# A minibinder for a helical face of a pentapeptide repeat protein

The site on this pentapeptide repeat-containing protein from Enterobacterales mixes phenylalanine, methionine and leucine side chains with polar residues and loop backbone. Such a surface poses a double problem: a binder has to displace water from the oily groups while leaving partners for any polar groups it covers.

The target sequence: MNKFISSTFNNTVVELDGNHFEKCVFENCEIVYKGLQPFNLINCNFIACKWKLEGAASNTINFLKIMYKDMGEFGKKMVEATFENIKK

The starting minibinder, 71 residues long: QSQFERELEEVLAKWDELMKKVDKSIPFFQDMEYLFNKAAETAKNSKSKEDRKNALRFMKLAYKITKAEAN

Computed backbone of the complex, before any changes:
Amino acid sequence: MNKFISSTFNNTVVELDGNHFEKCVFENCEIVYKGLQPFNLINCNFIACKWKLEGAASNTINFLKIMYKDMGEFGKKMVEATFENIKK
Amino acid sequence: QSQFERELEEVLAKWDELMKKVDKSIPFFQDMEYLFNKAAETAKNSKSKEDRKNALRFMKLAYKITKAEAN
């Protein structure tokens, strides 16, 4: 895992997958997560950033959308349970 | 016993085979395994016939998506 400590990123695309960011500042960045490697964000600041899911992460969201819209009460309950698990 | 039960057994077997091939340290496969297992619980145990049917549809779709990413 690549480590970035106390770094500043400006006006760039930052991929989260496989990276450890600690005490970093991100200004006007596009933060991208693909869902193919773990990442860490510790004590980071984000200023005017955009957040984007791509690849496998985007496919997971699309799967949740299909579940919510097309799989009746079961689908809605599954999406709700997933968010409740996140809140733990 | 039924077409439903045959299809459920088939997707469970396919899923087991797929999970032997994937690197489970990858977050996508962890997430899909969580979702698949929750749906499997509903397909096996729910008293709602509609919920069981939709859970099976979910499992089949989850398998398809997960297999595509594993290749």
């Amino acid at each position: 895992m690549n480590k970035f400590i106390s770094s500043t990123f400006n006006n760039t695309v930052v991929e989260l997958d496989g990276n450890h960011f600690e005490k970093c500042v991100f200004e006007n960045c596009e933060i991208v997560y693909k869902g193919l490697q773990p990442f860490n964000l510790i004590n980071c600041n984000f200023i005017a950033c955009k957040w984007k899911l791509e690849g496998a992460a985007s496919n997971t969201i699309n799967f949740l959308k299909i579940m919510y819209k097309d799989m009746g009460e079961f689908g809605k309950k599954m999406v709700e349970a997933t968010f409740e698990n996140i809140k733990k | 016993q039924s077409q439903f039960e045959r299809e459920l057994e088939e997707v469970l077997a396919k899923w087991d085979e797929l999970m032997k091939k994937v690197d489970k340290s990858i977050p996508f496969f962890q997430d899909m395994e969580y979702l698949f297992n929750k749906a499997a619980e509903t397909a096996k145990n729910s008293k709602s016939k509609e919920d069981r049917k939709n859970a099976l549809r979910f499992m089949k779709l989850a398998y398809k998506i997960t297999k595509a990413e594993a290749n």

Nothing was measured in a lab; every structure was modelled, and each effect was judged from the computed interface. A script chose the substitutions, all in the binder, and applied each set to the best design so far.

## The binder's loop and its flanking helices

The first variant, P27N/D51I/F58V, changed Pro27 at the start of binder helix 2 and Asp51 and Phe58 in helix 3. The starting design had no reliable placement on the target, so these residues had no assignable contacts. With P27N/D51I/F58V in place, predicted binding fell. The variant could not be placed either, leaving no structural explanation, and it was dropped.

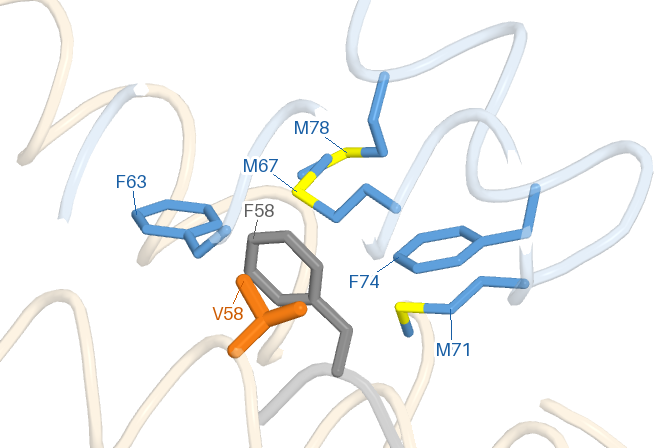
The binder's F58V substitution, old side chain in gray and new in orange, with target Phe63, Met67, Met71, Phe74 and Met78 in blue. In every panel, a dashed line is a polar contact in that particular model; some don't hold up in repeat predictions, and the text doesn't count them.

I26L moved the branch point of Ile26, a binder loop residue that likewise had no known partner. With I26L included, the binder was expected to underperform the starting design. Its position on the target remained uncertain, so contacts could not explain the decline, and the starting sequence was retained.

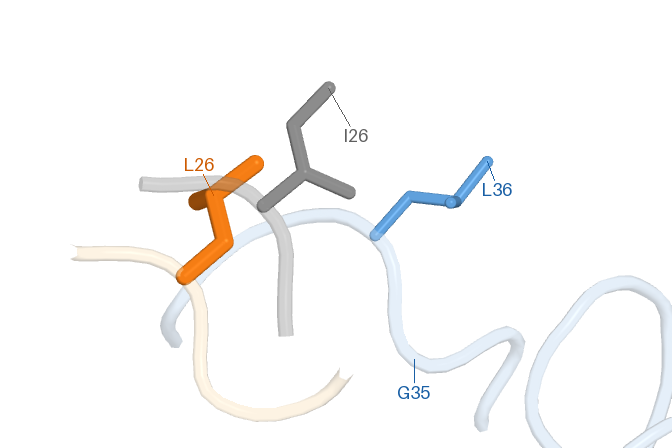
I26L with target Gly35 and Leu36.

S25E/I26V/M32V put an acid at loop residue Ser25 and shortened both Ile26 and helix 2 residue Met32, none of which had defined contacts. The modelled grip of this variant tightened greatly, and a well-defined complex appeared. Binder Val26 rested against target Leu36 and binder Val32 against target Phe63, while binder Glu25 only grazed target Pro38. The compact valines may have let the surfaces approach, although this variant alone could not apportion credit. All three substitutions were carried forward.

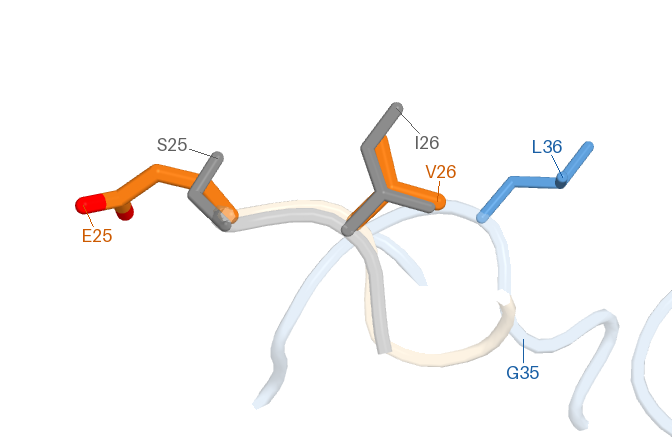
I26V and S25E with target Gly35 and Leu36.

## Around target Phe63

A62Y placed a large aromatic ring in binder helix 3, where Ala62 had only brushed target Phe63. The prediction was that A62Y would severely compromise binding. No dependable complex remained, and the variant was discarded. The light contact of alanine probably marked a tight space, with room for a methyl group and little else.

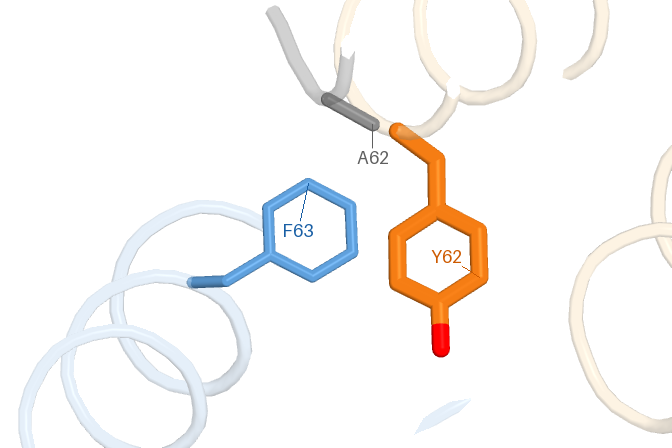
A62Y with target Phe63.

D31L/T42I/A62R replaced binder Asp31, Thr42 and Ala62, which respectively had skimmed target Thr60, leaned on target Phe74 and brushed target Phe63. The takeaway was that predicted binding deteriorated sharply. The binder lost its defined placement, and the set was dropped. A long, charged arginine would plausibly fit poorly beside the target's ring, but the other substitutions may have contributed.

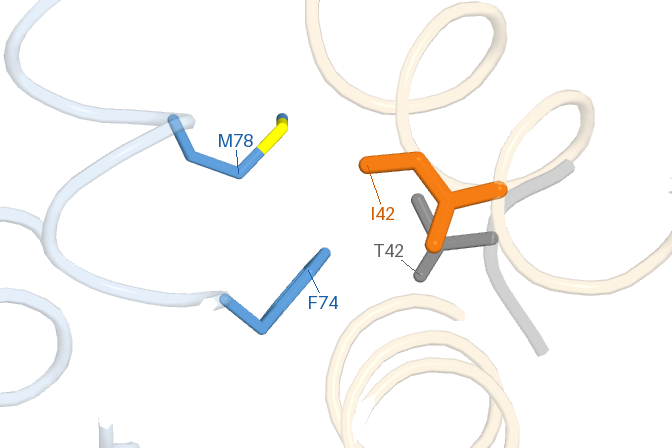
T42I with target Phe74 and Met78.

In E25K/F28D/R57K, the most connected residue replaced was binder Phe28, which had lain against target Ala56, Asn59 and Phe63 and made a backbone-to-backbone hydrogen bond with target Gly35. Binder Glu25 had grazed target Pro38, and binder Arg57 had touched target Met71 while hydrogen bonding to the backbone of target Asp70. With these substitutions in place, computed binding fell steeply. No clear arrangement survived, and none was kept. Putting a small carboxylate where a ring had covered nonpolar surface was a likely cause, though it was not isolated.

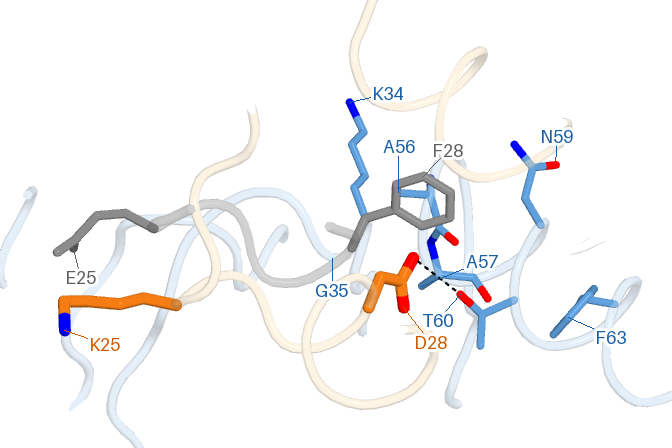
F28D and E25K with target residues including Gly35, Ala56, Asn59 and Phe63.

A62I exchanged binder Ala62, at the edge of target Phe63, for a branched aliphatic residue. A binder carrying A62I was predicted to fall far short of the best design so far. It could not be placed reliably, so alanine stayed. Since isoleucine fared like tyrosine, size seemed to matter more here than hydrophobicity.

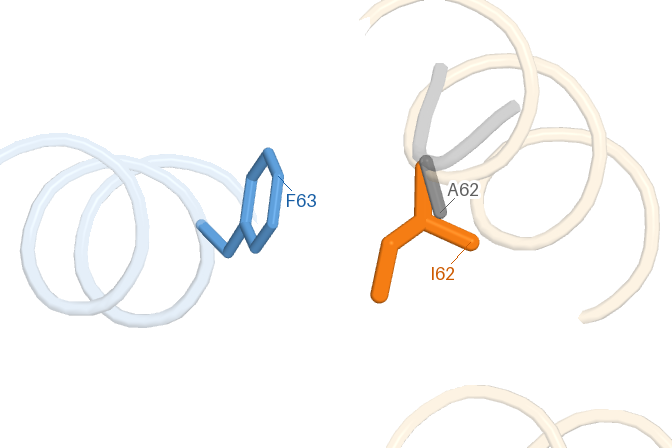
A62I with target Phe63.

## Binder helix 3 along target Met71 and Phe74

A55W introduced an indole at binder Ala55, whose methyl group had sat against target Phe74. The predicted grip of the A55W variant loosened drastically. It had no settled binding mode and was set aside. Alanine probably let the target's ring lie close to the binder helix, in space that tryptophan would have needed for itself.

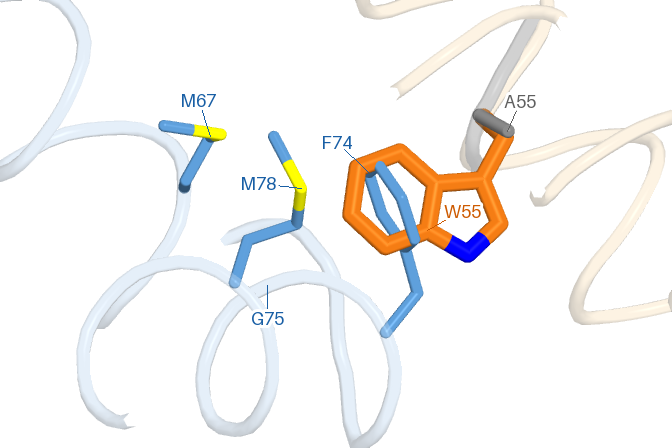
A55W, laid onto the earlier design's pose, with target Met67, Phe74, Gly75 and Met78.

D51G/L61P/A62L altered three positions in binder helix 3. Asp51 had touched target Phe74 and hydrogen bonded to its backbone, Leu61 had covered target Phe63 and Ile66, and Ala62 had just reached target Phe63. Modelling indicated that this combination would badly compromise binding. It gave no trustworthy complex and was abandoned. Glycine and proline both tend to destabilize helices, and leucine added bulk at position 62, so any of the three could have been responsible.

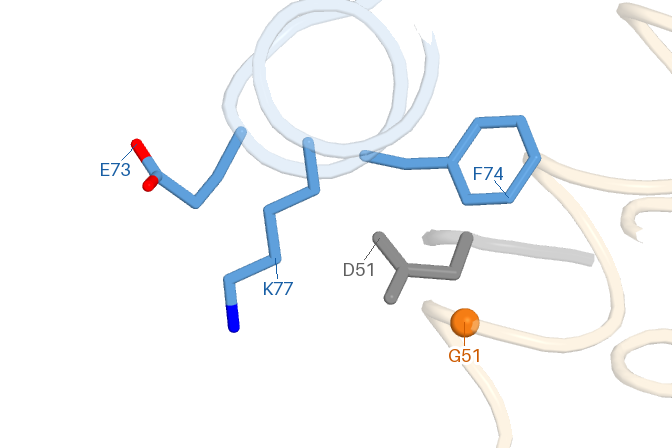
D51G with target Glu73, Phe74 and Lys77.

A55L/L61E/I65Y ran along the same binder face, where Ala55 had met target Phe74, Leu61 had met target Phe63 and Ile66, and Ile65 had met target Asn59 and Phe63. The computed verdict was a large deterioration in binding. The interface became undefined, and the variant was dropped. Crowding at positions 55 and 65 was a plausible cause, as was a charge against nonpolar surface at 61.

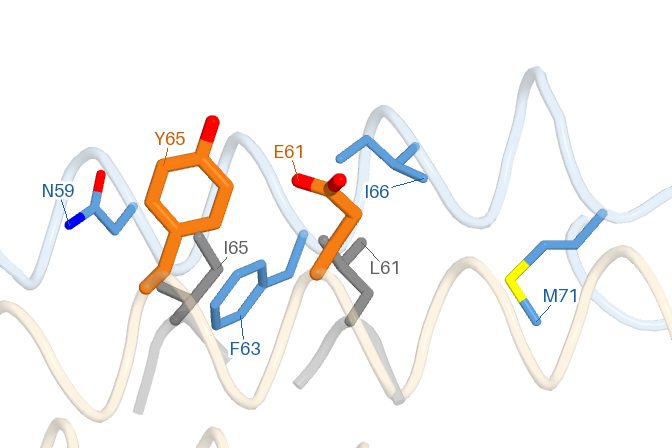
I65Y and L61E with target Asn59, Phe63, Ile66 and Met71.

N54M removed the amide of binder Asn54, which had contacted target Met71 and Phe74 and hydrogen bonded to the backbone of that methionine. With N54M in place, predicted binding fell. The complex stayed well defined: binder Met54 still touched both residues, and binder Leu35 gained a contact with target Leu64. The hydrogen bond was gone, however, and nonpolar contact apparently could not make up for it. Asparagine was retained.

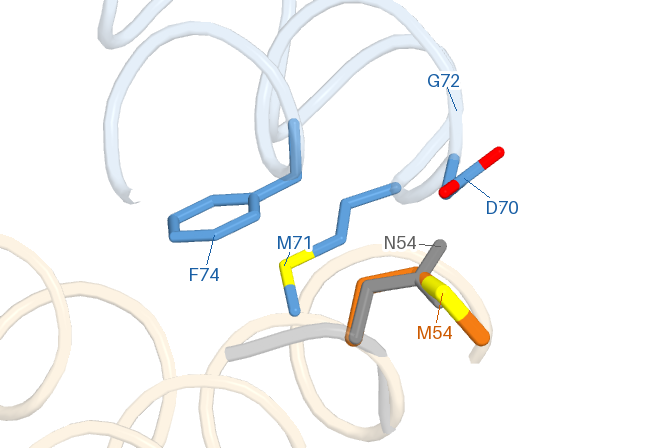
N54M with target Asp70, Met71, Gly72 and Phe74.

P27M/F58V/I65N reached across the interface. Binder Pro27 had nestled against the target loop from Gly35 to Pro38, binder Phe58 against target Phe63, Met67 and Met71, and binder Ile65 against target Asn59 and Phe63. With this set included, the binder was expected to trail the best design so far by a wide margin. Its placement became uncertain, and it was not kept. Valine probably could not span the patch that the ring had covered, although the lost proline and the polar residue at 65 were also suspects.

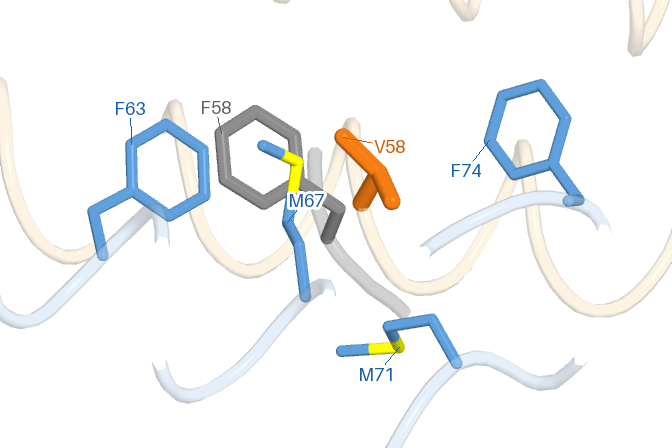
F58V with target Phe63, Met67, Met71 and Phe74.

A55L, this time alone, enlarged binder Ala55 at its contact with target Phe74. The variant's modelled hold on the target weakened greatly. No reliable complex emerged, and alanine was kept. Leucine was thus enough to do the damage without its earlier companions, which, together with A55W, suggested a strict size limit.

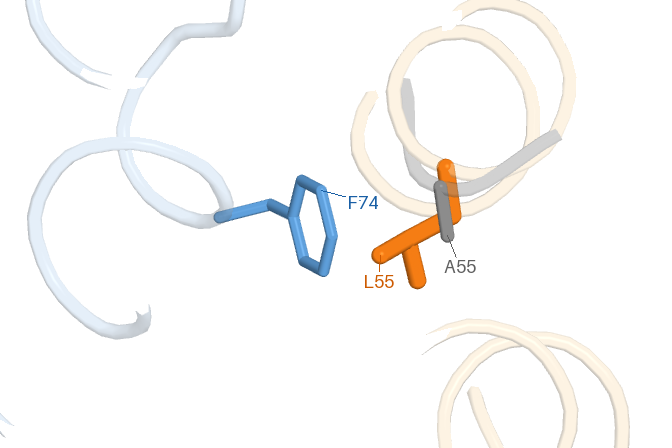
A55L, laid onto the earlier design's pose, with target Phe74.

N54Q/L61M/E69D made three chemically conservative exchanges. Binder Asn54 had bonded to the backbone of target Met71, binder Leu61 had covered target Phe63 and Ile66, and binder Glu69 had rested on target Ala56. Together they were predicted to impair binding severely. The binder no longer had a clear position, and the set was discarded. Each exchange preserved polarity but altered reach or shape, so geometry probably mattered at one or more of these positions.

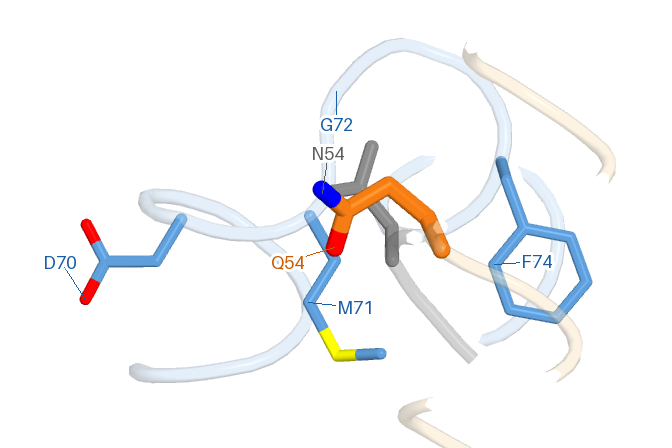
N54Q with target Asp70, Met71, Gly72 and Phe74.

## Aliphatic contacts at target Asn59 and Phe63

I65V trimmed one carbon from binder Ile65, which had lain against target Asn59 and Phe63. The takeaway for I65V was a large improvement in predicted binding. Val65 kept both contacts, and binder Glu69, a helical turn away, gained a hydrogen bond to target Asn59. The shorter side chain may have let this end of the helix settle closer while preserving a nonpolar contact that the similarly small asparagine could not offer. This variant became the best design so far.

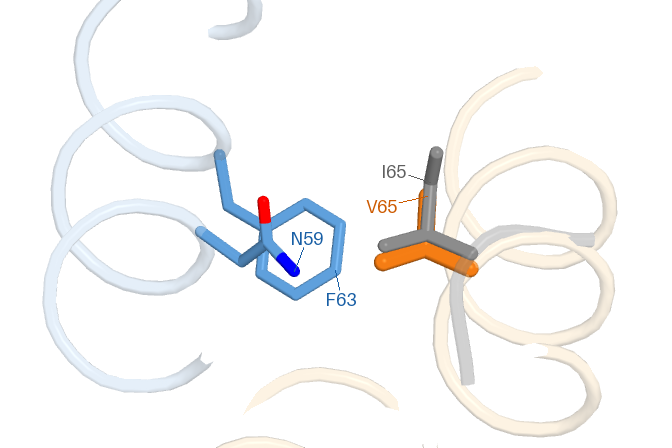
I65V with target Asn59 and Phe63.

V32M restored the original methionine at binder Val32, a neighbor of target Phe63. With V32M in place, computed binding fell sharply. Met32 still touched that ring, and binder Leu35 and Ala62 gained packing against target Leu64 and Phe63, respectively. However, binder Phe28 lost contact with target Asn59 and Phe63, and binder Asp51 lost its hydrogen bond to the backbone of target Phe74. The longer chain seemed to disturb the fit well beyond its own position, suggesting that M32V had contributed to the earlier gain. Valine stayed.

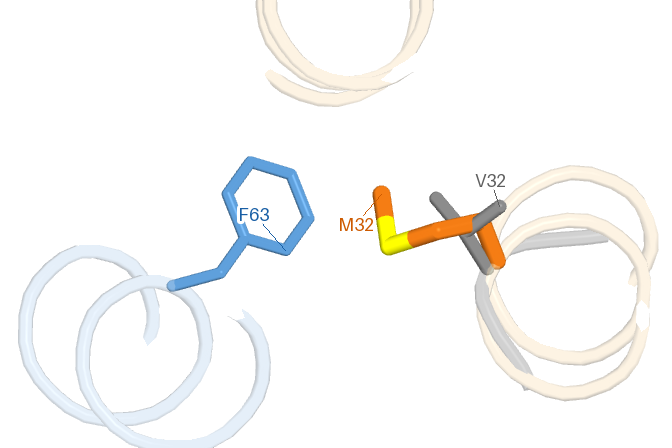
V32M with target Phe63.

## The hydrophobic center and its rim

V26Q/F28H/F58T made three nonpolar binder residues more polar. Val26 had touched target Leu36, Phe28 had covered target Ala56, Asn59 and Phe63, and Phe58 had by now spanned target Phe63, Met67, Met71 and Phe74. The predicted grip of this variant loosened greatly. It lacked a credible binding mode and was dropped. Lost hydrophobic burial was the likely reason, though the individual shares were unknown.

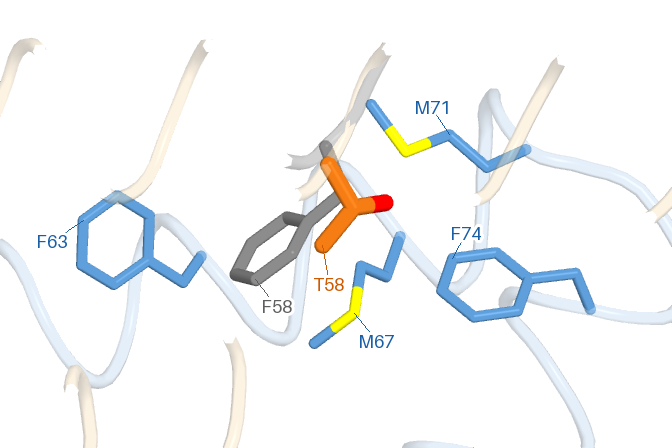
F58T, laid onto the earlier design's pose, with target Phe63, Met67, Met71 and Phe74.

L35V/N54Y/E69S shortened binder Leu35, which had reached target Phe63, Met67 and Met78. It also replaced binder Asn54 and Glu69, the respective hydrogen-bond partners of the target's Met71 backbone and Asn59. These substitutions were expected to compromise binding heavily. The complex became indeterminate, and they were not adopted. Thinner central packing and disrupted hydrogen bonds could each have contributed.

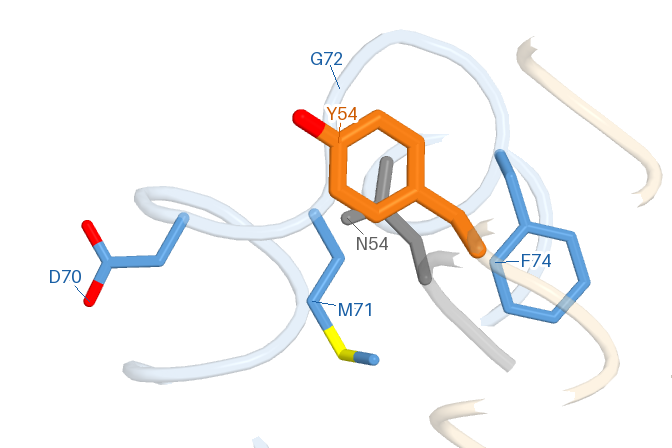
N54Y with target Asp70, Met71, Gly72 and Phe74.

## The whole interface

The best design overall was S25E/I26V/M32V/I65V, which had a confidently modelled interface and was predicted to bind far better than the start.

Its sequence: QSQFERELEEVLAKWDELMKKVDKEVPFFQDVEYLFNKAAETAKNSKSKEDRKNALRFMKLAYKVTKAEAN

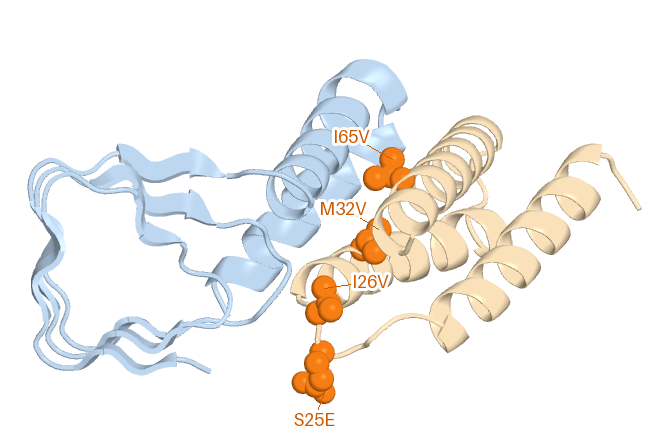
The final complex, with the target in pale blue, the binder in pale orange and the side chains that differ from the start as orange spheres.

The predictions favored a close hydrophobic fit over target Phe63, Met67, Met71 and Phe74. The binder supplied it with aromatic rings at Phe28 and Phe58 and leucines at 35 and 61, while its Val26 and Pro27 lay against the target loop around Leu36. Those positions were changed only in combinations once a complex had formed, so their individual importance was inferred. Single substitutions gave firmer support for small binder residues: alanine at 55 and 62, and valine at 32 and 65.

At the rim, the predictions favored polar side chains of suitable reach, most directly at binder Asn54. Binder Asp51, Asn54 and Arg57 hydrogen bonded to the backbone of target Phe74, Met71 and Asp70, respectively. In the final model, binder Asp51 also formed a salt bridge with target Lys77, and binder Glu69 bonded to target Asn59. The computed results argued against enlarging the small residues that face the target's phenylalanines, replacing the binder's interface rings with small or polar groups, and trading a hydrogen bond to the target backbone for more nonpolar contact.